# Mutations in a Minibinder Against a PaaI Family Thioesterase

The target is a PaaI family thioesterase from Bacteria.

Target sequence: MTELTTHIDPGSEDWPDFIKRHFGTVAFLRFMEVTVEETGPGTAVLSLPLRPEFANSYGIAHGGIAALFVDMAAGVALRTLKMTVVTVETTTTYLAPIPIEGVLRAEAQTLHQGRRILHAEVRLIAPDGVLAAVGRAIYTATGVDTGDYPARK

Starting binder sequence: SEERAERLRASMRRVLASERDLSDEERAGVEEMIEDLDEEGLAAALTFALLFGVDLRELVRAWRASK

Predicted complex (target, then binder):
């Protein structure tokens, strides 16, 4: 039993029973509702249904939601390569406002796969098809290399 | 849609193919799960495997327990 399962919101009807009963992350998934739509070697497509709860004071999606989504998408792309990684740095460049309705799409791809340093790029596509943001993520491989973080160059 | 389900199945099979530590019996179990799940189940399985890092064996165990 994990401590997370004791905090799960009962509003989890959107996921199959086997998920709801066994993993204890359903409340977070219902809040974000991120789905992996497609993968390839070092690539991933994710979807995020936009909701009014994501709005900042100006009525558009908070930049932090986009930044989190970039990190999620890059992480999934790297996981397709069976790499265990820890985030070193992510950046998000905002190009257009992200609305609070429709589906935000992330298209992630791995740009560089070294032994210690991994780079991924993410494009966030707004519901109307406009490129709303681009992100870059740098990760380091973990395991026996945990205390040997990649050298900053 | 059937097209989305097929993309999700292809992605799940790619995840399975990348696993090197599964026995033949375990691989067969994952294939059975992939064939049994509907579109929502496939999306959930793929998301938990790749976004949340859930082991395929754990997914199969959860799926079997829910049947």
């Amino acid at each position: 039993m994990t401590e997370l399962t004791t905090h799960i919101d009962p509003g989890s009807e959107d996921w199959p029973d086997f998920i709801k009963r066994h993993f204890g992350t359903v409340a977070f998934l219902r809040f974000m509702e991120v789905t992996v739509e497609e993968t390839g070697p070092g690539t991933a497509v994710l979807s995020l249904p936009l909701r009014p709860e994501f709005a900042n004071s100006y009525g558009i999606a908070h930049g932090g939601i986009a930044a989190l989504f970039v990190d999620m998408a890059a992480g999934v792309a790297l996981r397709t390569l069976k790499m265990t990684v820890v985030t070193v740095e992510t950046t998000t460049t905002y190009l257009a406002p992200i609305p609070i309705e429709g589906v935000l799409r992330a298209e992630a791809q791995t740009l560089h796969q070294g032994r210690r340093i991994l780079h991924a790029e993410v494009r966030l596509i707004a519901p109307d098809g406009v490129l709303a943001a681009v992100g870059r993520a740098i990760y380091t491989a973990t395991g026996v290399d945990t205390g040997d973080y990649p050298a900053r160059k | 849609s059937e097209e989305r389900a097929e993309r999700l199945r292809a992605s799940m099979r790619r995840v399975l193919a990348s696993e090197r530590d599964l026995s033949d019996e375990e691989r067969a179990g994952v294939e059975e799960m992939i064939e049994d799940l509907d579109e929502e189940g496939l999306a959930a399985a793929l998301t938990f495997a790749l976004l949340f890092g859930v082991d395929l064996r754990e997914l199969v165990r959860a799926w079997r327990a829910s049947k």

Every structure, contact and ranking described here is computed; none has been measured in an experiment.

1. The first candidate carries Leu46His. Leu46 sits in the binder's third helix, where its side chain packs against the target's Val36. The mutation trades an oily side chain for a more polar ring. It is predicted to destabilize the complex, so the starting sequence remains the working design. The model finds no dependable placement for this candidate, so there are no new contacts to read, and the cause stays open.

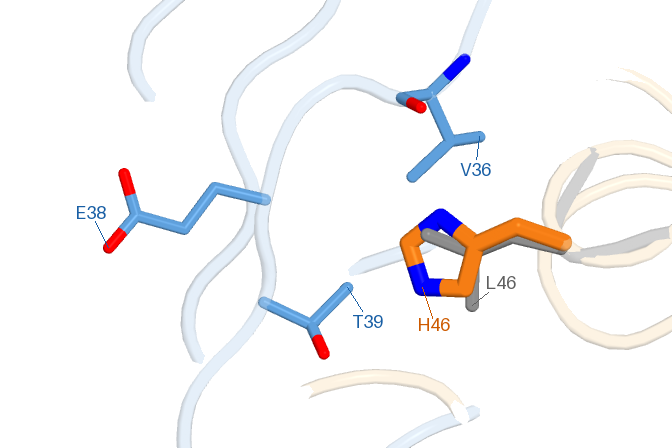
Leu46His, with the old side chain in gray, the new one in orange and the target's Val36, Glu38 and Thr39 in blue; the variant is laid onto the earlier design's pose. Only one of the repeated predictions is pictured each time, with dashes for its possible hydrogen bonds; the text follows the consensus of the predictions, so the two can differ.

2. The next candidate combines Glu40Lys + Phe52Lys, both in the third helix. Glu40 makes only slight contact with the target's Pro16, while Phe52 packs on the target's Leu29. Each position receives a long, positively charged side chain. The pair comes out behind in the prediction, and the working design is unchanged. No trustworthy pose emerges, and because the two mutations arrive together, neither can be singled out as the cause.

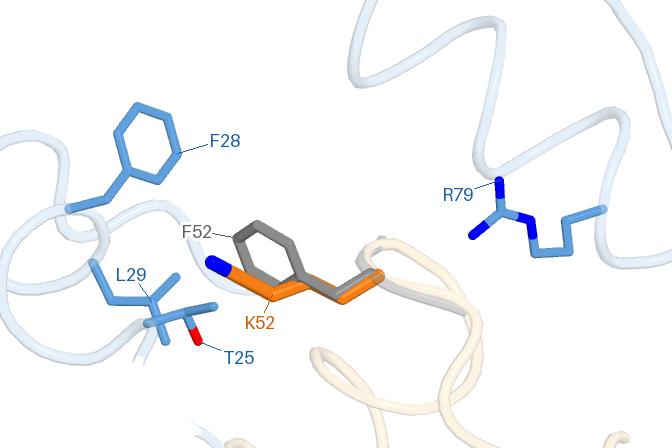
Phe52Lys near the target's Thr25, Phe28, Leu29 and Arg79, with the variant laid onto the earlier design's pose.

3. Ser11Val + Leu51His touches two helices. In the first, Ser11 hydrogen-bonds to Thr39 of the target, including its backbone. In the third, Leu51 packs among the target's Val34, Met72 and Val76. This candidate ranks lower than the working design, which stays in place. Its binding pose is unreliable. A likely reason is a double mismatch: valine's side chain cannot form hydrogen bonds, and histidine brings polarity to a greasy pocket. The trial does not separate the two effects.

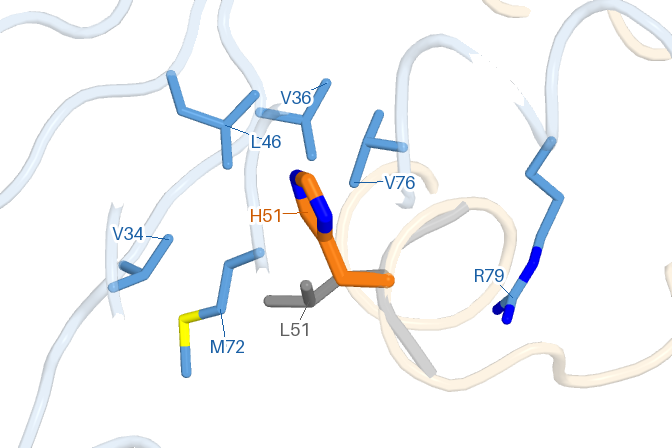
Leu51His near the target's Val34, Met72, Val76, Val36 and Arg79, with binder residue Leu46 also in the region and the variant laid onto the earlier design's pose.

4. Phe48Leu + Leu51Phe rearranges bulk within the third helix. Phe48 packs on the target's Ile19 and Phe23, and Leu51 on its Val34, Met72 and Val76. Both new side chains are hydrophobic, so what changes is mainly size and shape. The calculation disfavors the exchange, and the working design is kept. The model cannot place the candidate with confidence. The result suggests that hydrophobic character alone is not enough here, and that the fit of each side chain matters too, though which of the two misfits is unknown.

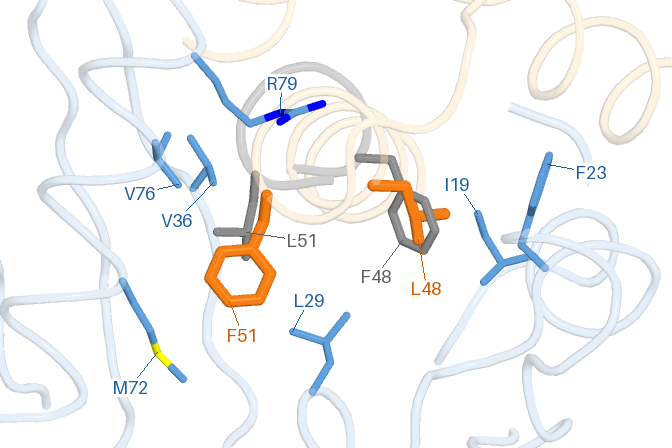
Phe48Leu and Leu51Phe, with the target's Ile19, Phe23, Leu29, Val36, Met72, Val76 and Arg79.

5. Leu8Phe + Phe48Ala enlarges one side chain and shrinks another. Leu8, in the first helix, packs on the target's Glu37; Phe48, in the third, packs on its Ile19 and Phe23. Computed binding goes down, and the working design stands. Again no pose can be relied on. Alanine is far smaller than phenylalanine and would probably leave much of the surface at Ile19 and Phe23 uncovered, but the change at position 8 may contribute as well.

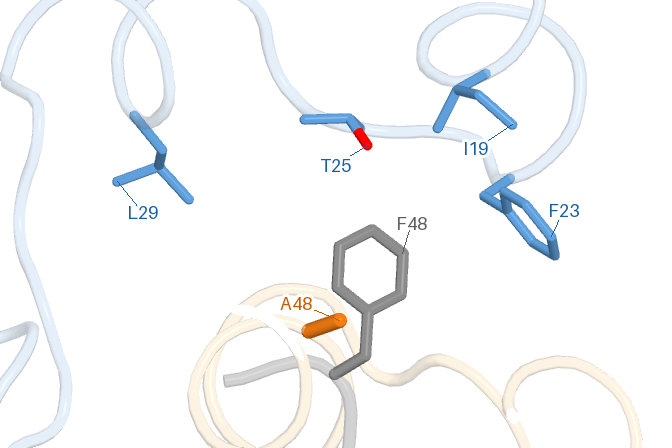
Phe48Ala near the target's Ile19, Phe23, Thr25 and Leu29.

6. Phe52Gln is tried alone. In the working design, Phe52 lies in the third helix and packs on the target's Leu29. Glutamine is polar but uncharged, and it lacks the aromatic ring. The candidate ranks lower, so Phe52 is retained. With no settled pose, the contacts do not show why. Lost packing on Leu29 is one possibility, but how much that packing was worth cannot be read from this result.

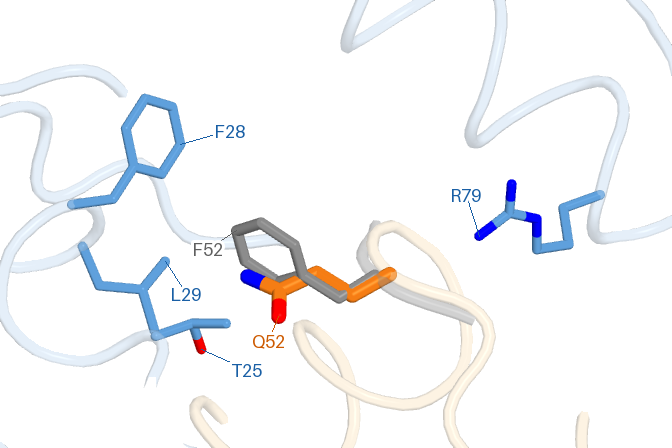
Phe52Gln near the target's Thr25, Phe28, Leu29 and Arg79, with the variant laid onto the earlier design's pose.

7. Ser66Phe lies near the end of the fourth helix. Ser66 has no lasting contact with the target, and the mutation puts a large aromatic side chain in its place. It is predicted to stabilize the complex by a wide margin, and the candidate becomes the working design. Phe66 now packs on the target's Asp14, Trp15 and Phe18. Elsewhere in the binder, Ala62 gains packing on Trp15, and the backbone of Gly41 gains a hydrogen bond to the same tryptophan. The likely reason is that an aromatic ring suits the aromatic pair Trp15 and Phe18, where serine offered almost nothing.

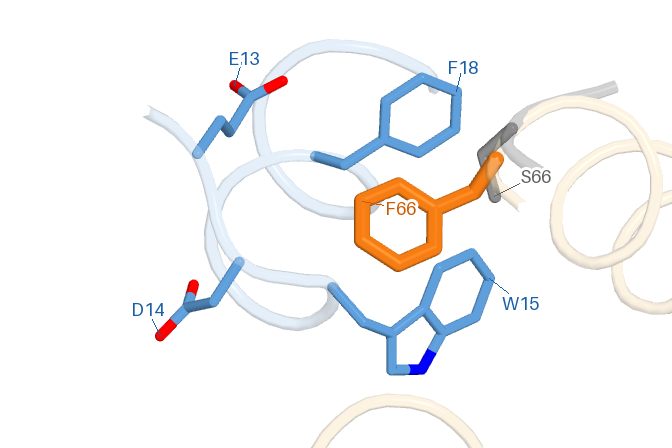
Ser66Phe with the target's Glu13, Asp14, Trp15 and Phe18.

8. Ala43Gly + Glu58Phe is built on the design containing Phe66. Ala43, in the third helix, lightly brushes the target's Thr35 and Val36; Glu58, in the fourth, packs on its Phe23. The candidate falls far behind in the prediction, and the working design is unchanged. The model loses any confident pose. Glycine tends to loosen helices, and phenylalanine is bulkier than glutamate, so either mutation could be responsible. The trial cannot tell them apart.

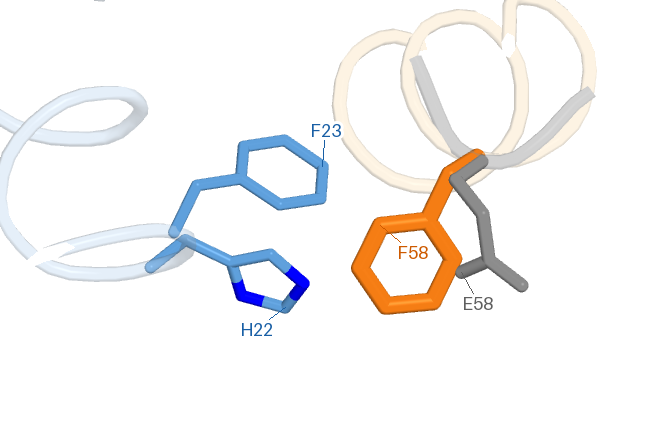
Glu58Phe near the target's His22 and Phe23, with the variant laid onto the earlier design's pose.

9. Arg4Phe + Leu46Ile pairs a change in the first helix with one in the third. Arg4 forms a salt bridge with the target's Glu37, and Leu46 packs on its Val36. This combination is strongly disfavored by the calculation, and neither mutation is carried forward. No reliable pose remains. Phenylalanine has no charge with which to answer Glu37, which probably hurts, but the share due to isoleucine at position 46 is unresolved.

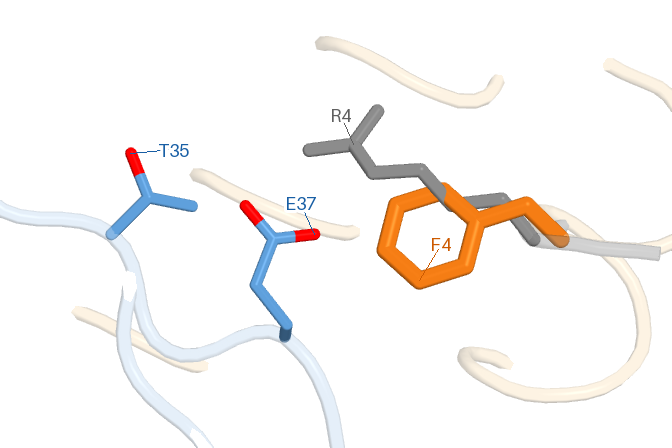
Arg4Phe near the target's Thr35 and Glu37, with the variant laid onto the earlier design's pose.

10. Leu46His is tested again, now with Phe66 present. As before, Leu46 packs on the target's Val36 from the third helix. The candidate comes out behind, and the working design keeps leucine. This time there is a confident pose to examine. His46 still packs on Val36 and adds a side-chain hydrogen bond to that residue's backbone. The binder's Leu50 gains packing on Val36 but loses it on Val76, while Arg14 loses its packing on Gly40 and Ser18 its packing on Lys82. The new hydrogen bond may not repay those losses.

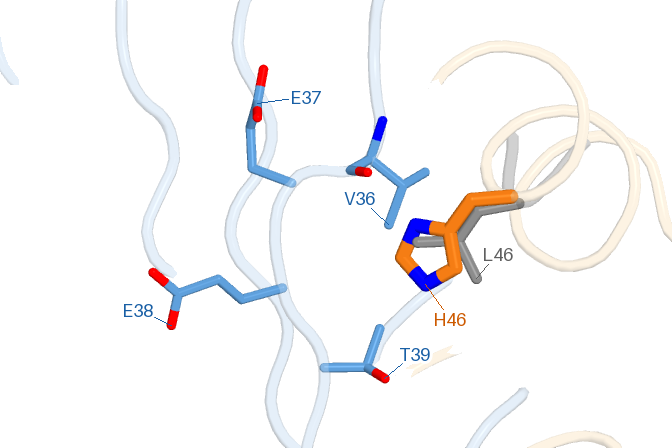
Leu46His with the target's Val36, Glu37, Glu38 and Thr39.

11. Arg7Tyr changes the first helix. Arg7 packs on the target's Glu38 and forms a salt bridge with it. Tyrosine keeps a sizeable side chain but gives up the positive charge. Computed binding goes down sharply, and Arg7 stays in the working design. The candidate has no dependable pose. Losing the charge that pairs with Glu38 is the most likely reason, since tyrosine can still offer bulk and a polar group.

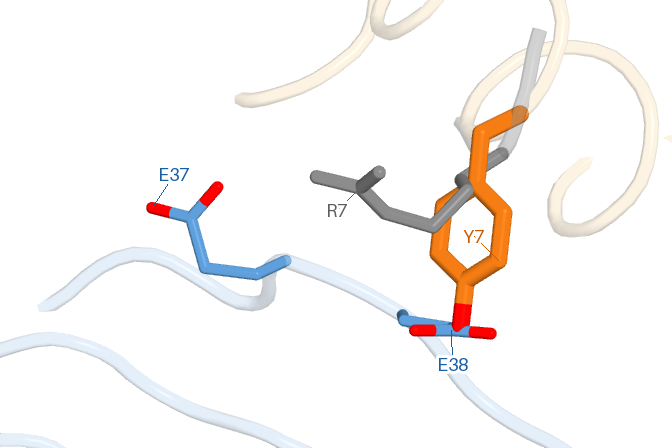
Arg7Tyr near the target's Glu37 and Glu38, with the variant laid onto the earlier design's pose.

12. Thr47Asp lies in the third helix. Thr47 packs on the target's Val36, and its side chain hydrogen-bonds to that residue's backbone. Aspartate is close to threonine in size but negatively charged. The mutation is predicted to destabilize the complex severely, and the working design remains as it was. No confident arrangement survives. A plausible cause is repulsion, because the target's acidic Glu37 and Glu38 follow directly after Val36.

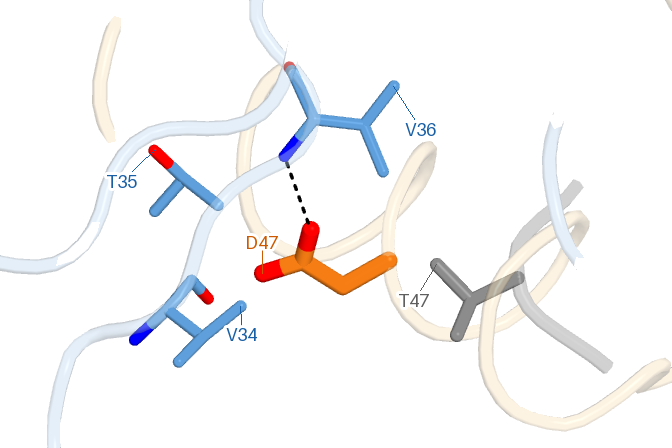
Thr47Asp with the target's Val34, Thr35 and Val36.

13. Leu50Met substitutes one hydrophobic side chain for another in the third helix. Leu50 packs on the target's Thr39, Val76 and Arg79, and its backbone hydrogen-bonds to Arg79. The candidate ranks higher than its parent and becomes the working design. Met50 keeps the backbone hydrogen bond and the packing on Arg79, and now reaches Thr80, although contact with Thr39 and Val76 falls away. Ser11 gains packing on Glu38, while Ser18 loses it on Lys82. Methionine's longer, more flexible side chain probably fits better along this stretch.

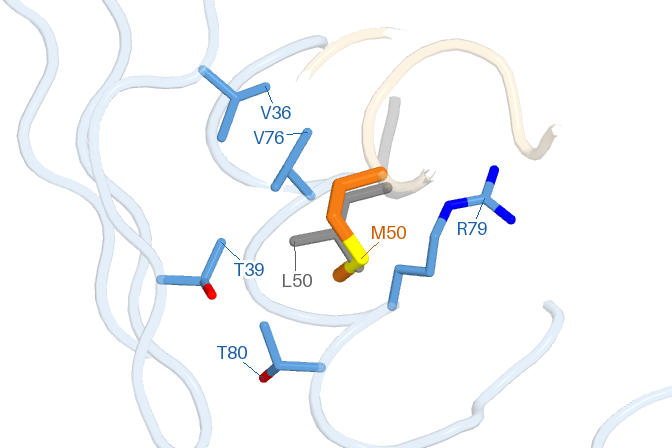
Leu50Met with the target's Val36, Thr39, Val76, Arg79 and Thr80.

14. Ser11Val + Ser18Ala removes two hydroxyl groups from the first helix. Ser11 packs on the target's Glu38 and hydrogen-bonds through its side chain to the backbone of Thr39; Ser18 makes a backbone hydrogen bond to Lys82. The pair is disfavored by the calculation, and both serines stay. Val11 packs on Glu38 and Thr39, but Ala18 scarcely meets Lys82. Meanwhile Arg7 gains a salt bridge and a hydrogen bond at Glu37, and Arg14 a salt bridge with Glu38. These gains evidently do not compensate, perhaps because the hydrogen bonds at Thr39 and Lys82 are gone. The separate contributions are unknown.

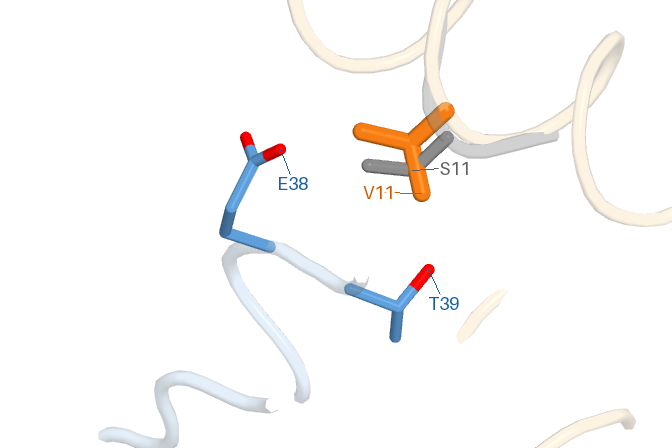
Ser11Val with the target's Glu38 and Thr39.

15. Leu46His is examined once more, this time alongside both Phe66 and Met50. Leu46 again packs on the target's Val36. The prediction calls it roughly level with its parent, so leucine is retained. His46 packs on Val36, Glu38 and Thr39, and hydrogen-bonds to Thr39 and to the backbone of Val36. Met50 also gains packing on Val36, while Ser11 loses its packing on Glu38. The new polar contacts may do little more than replace the value of leucine's hydrophobic packing.

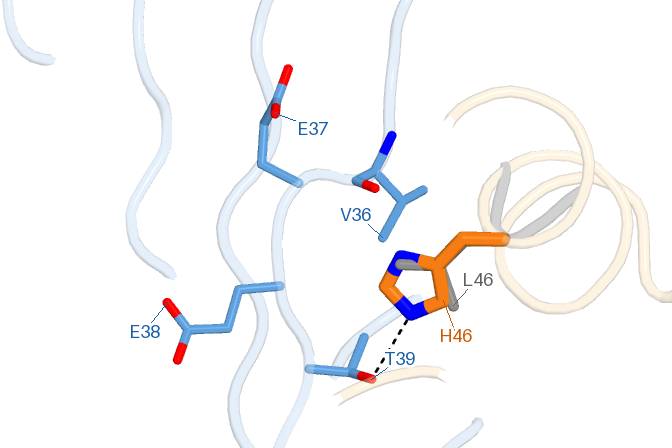
Leu46His with the target's Val36, Glu37, Glu38 and Thr39.

16. Glu39Ala removes a charged side chain at the start of the third helix. Glu39 has no steady contact with the target. The candidate is practically indistinguishable from the working design, which is kept. Ala39 makes no steady contact either, and the one recorded shift is that Leu59, in the fourth helix, loses its packing on the target's Ile19. A residue that does not engage the target would be expected to have little direct effect.

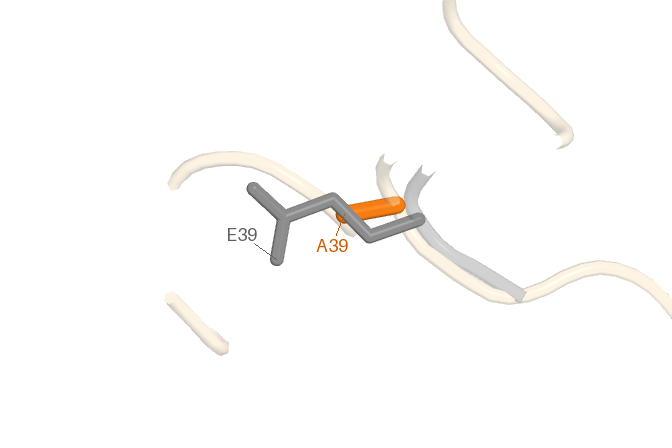
Glu39Ala, where no target residue is close enough to be drawn.

17. Leu46His + Phe52Glu again works within the third helix. In the working design, Leu46 packs on the target's Val36 and Phe52 on its Leu29. The double mutant is favored by the calculation and becomes the working design. His46 packs on Val36, Glu38 and Thr39 and hydrogen-bonds to Thr39 and to the backbone of Val36; Met50 adds packing on Val36. Glu52 only grazes Thr25, Val26 and Leu29. Since Leu46His alone left this same parent about level, the gain seems to need Phe52Glu, either by itself or in partnership with His46. The contacts do not explain how glutamate helps.

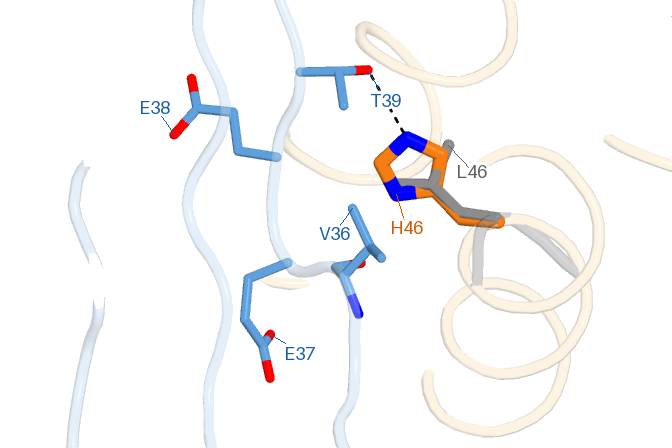
Leu46His with the target's Val36, Glu37, Glu38 and Thr39.

18. His46Phe revisits the position just changed. His46 packs on the target's Val36, Glu38 and Thr39, with hydrogen bonds to Thr39 and to the backbone of Val36. Phenylalanine is larger, and its side chain has no polar group. The candidate drops far below the working design, which keeps histidine. No trustworthy pose is found. Leucine also lacks a polar group, yet was about level with histidine in the previous parent, so phenylalanine's bulk is probably part of the problem.

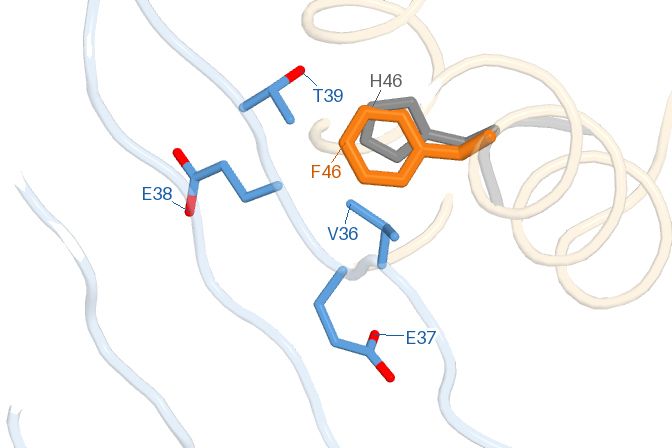
His46Phe near the target's Val36, Glu37, Glu38 and Thr39, with the variant laid onto the earlier design's pose.

19. Val15Phe + Phe48Arg alters the first and third helices. Val15 barely meets the target's Thr39, whereas Phe48 packs on its Ile19, Lys20 and Phe23. The pair is predicted to destabilize the complex strongly, and neither mutation is adopted. The pose is again unreliable. Arginine puts a positive charge near Lys20 and gives up an aromatic ring beside Phe23, a likely handicap, though the larger side chain at position 15 may also contribute.

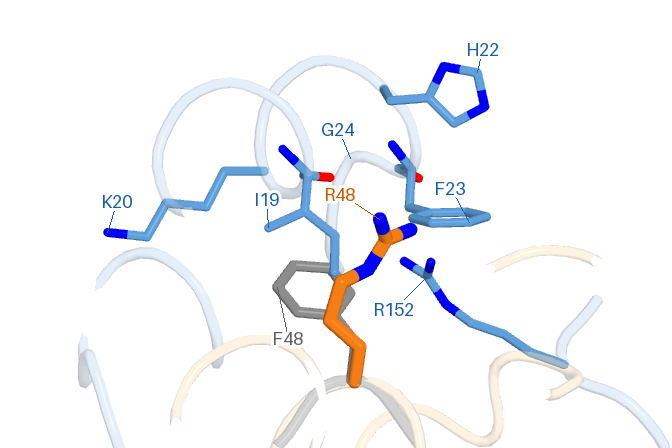
Phe48Arg near the target's Ile19, Lys20, His22, Phe23, Gly24 and Arg152, with the variant laid onto the earlier design's pose.

The best design overall is therefore the one carrying Leu46His + Leu50Met + Phe52Glu + Ser66Phe, which ranks far above the starting sequence in the prediction.

Final binder sequence: SEERAERLRASMRRVLASERDLSDEERAGVEEMIEDLDEEGLAAAHTFAMLEGVDLRELVRAWRAFK

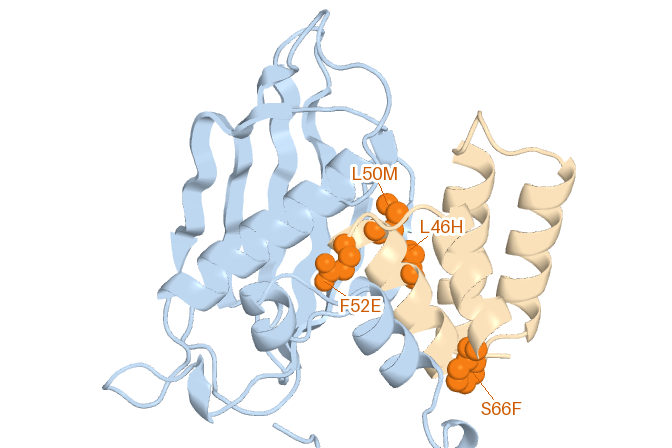
The whole final complex, with the target in pale blue, the binder in pale orange and the side chains that differ from the start as orange spheres.

**What this target wants from a binder**

The predictions favor an aromatic side chain at binder position 66, against the target's Trp15 and Phe18. This is the clearest single lesson, because the mutation was tested alone and its effect was large.

They also favor positive charge facing the target's Glu37 and Glu38. Arg7 has the firmest support, since tyrosine alone was much worse there. Arg4 probably plays a similar part, but it was replaced only in company. At position 47, threonine suits the backbone of Val36, and aspartate is best avoided.

In the third helix, methionine is preferred to leucine at position 50, beside Arg79 and Thr80. Phe48 and Leu51 cover hydrophobic patches, the first around Ile19 and Phe23, the second around Val34, Met72 and Val76. Every replacement tried at either position fell behind, whether smaller, larger or polar, but always with a second mutation present. Keeping both residues is a sensible default, not a proven rule.

Position 46 depends on its surroundings. Histidine trailed leucine in two earlier backgrounds and matched it in a third, while phenylalanine was clearly worse. Glutamate at position 52 is supported only together with His46; glutamine alone and lysine in a pair ranked lower in the starting design, so polarity there is not a general recipe.

Ser11 is worth keeping for its hydrogen bond to Thr39, although valine was never tested there alone. Position 39 has no steady contact and tolerates alanine, so it offers little leverage. The broader pattern is to match charge with opposite charge, fill hydrophobic surfaces with side chains that fit, and look for idle positions near exposed aromatic residues.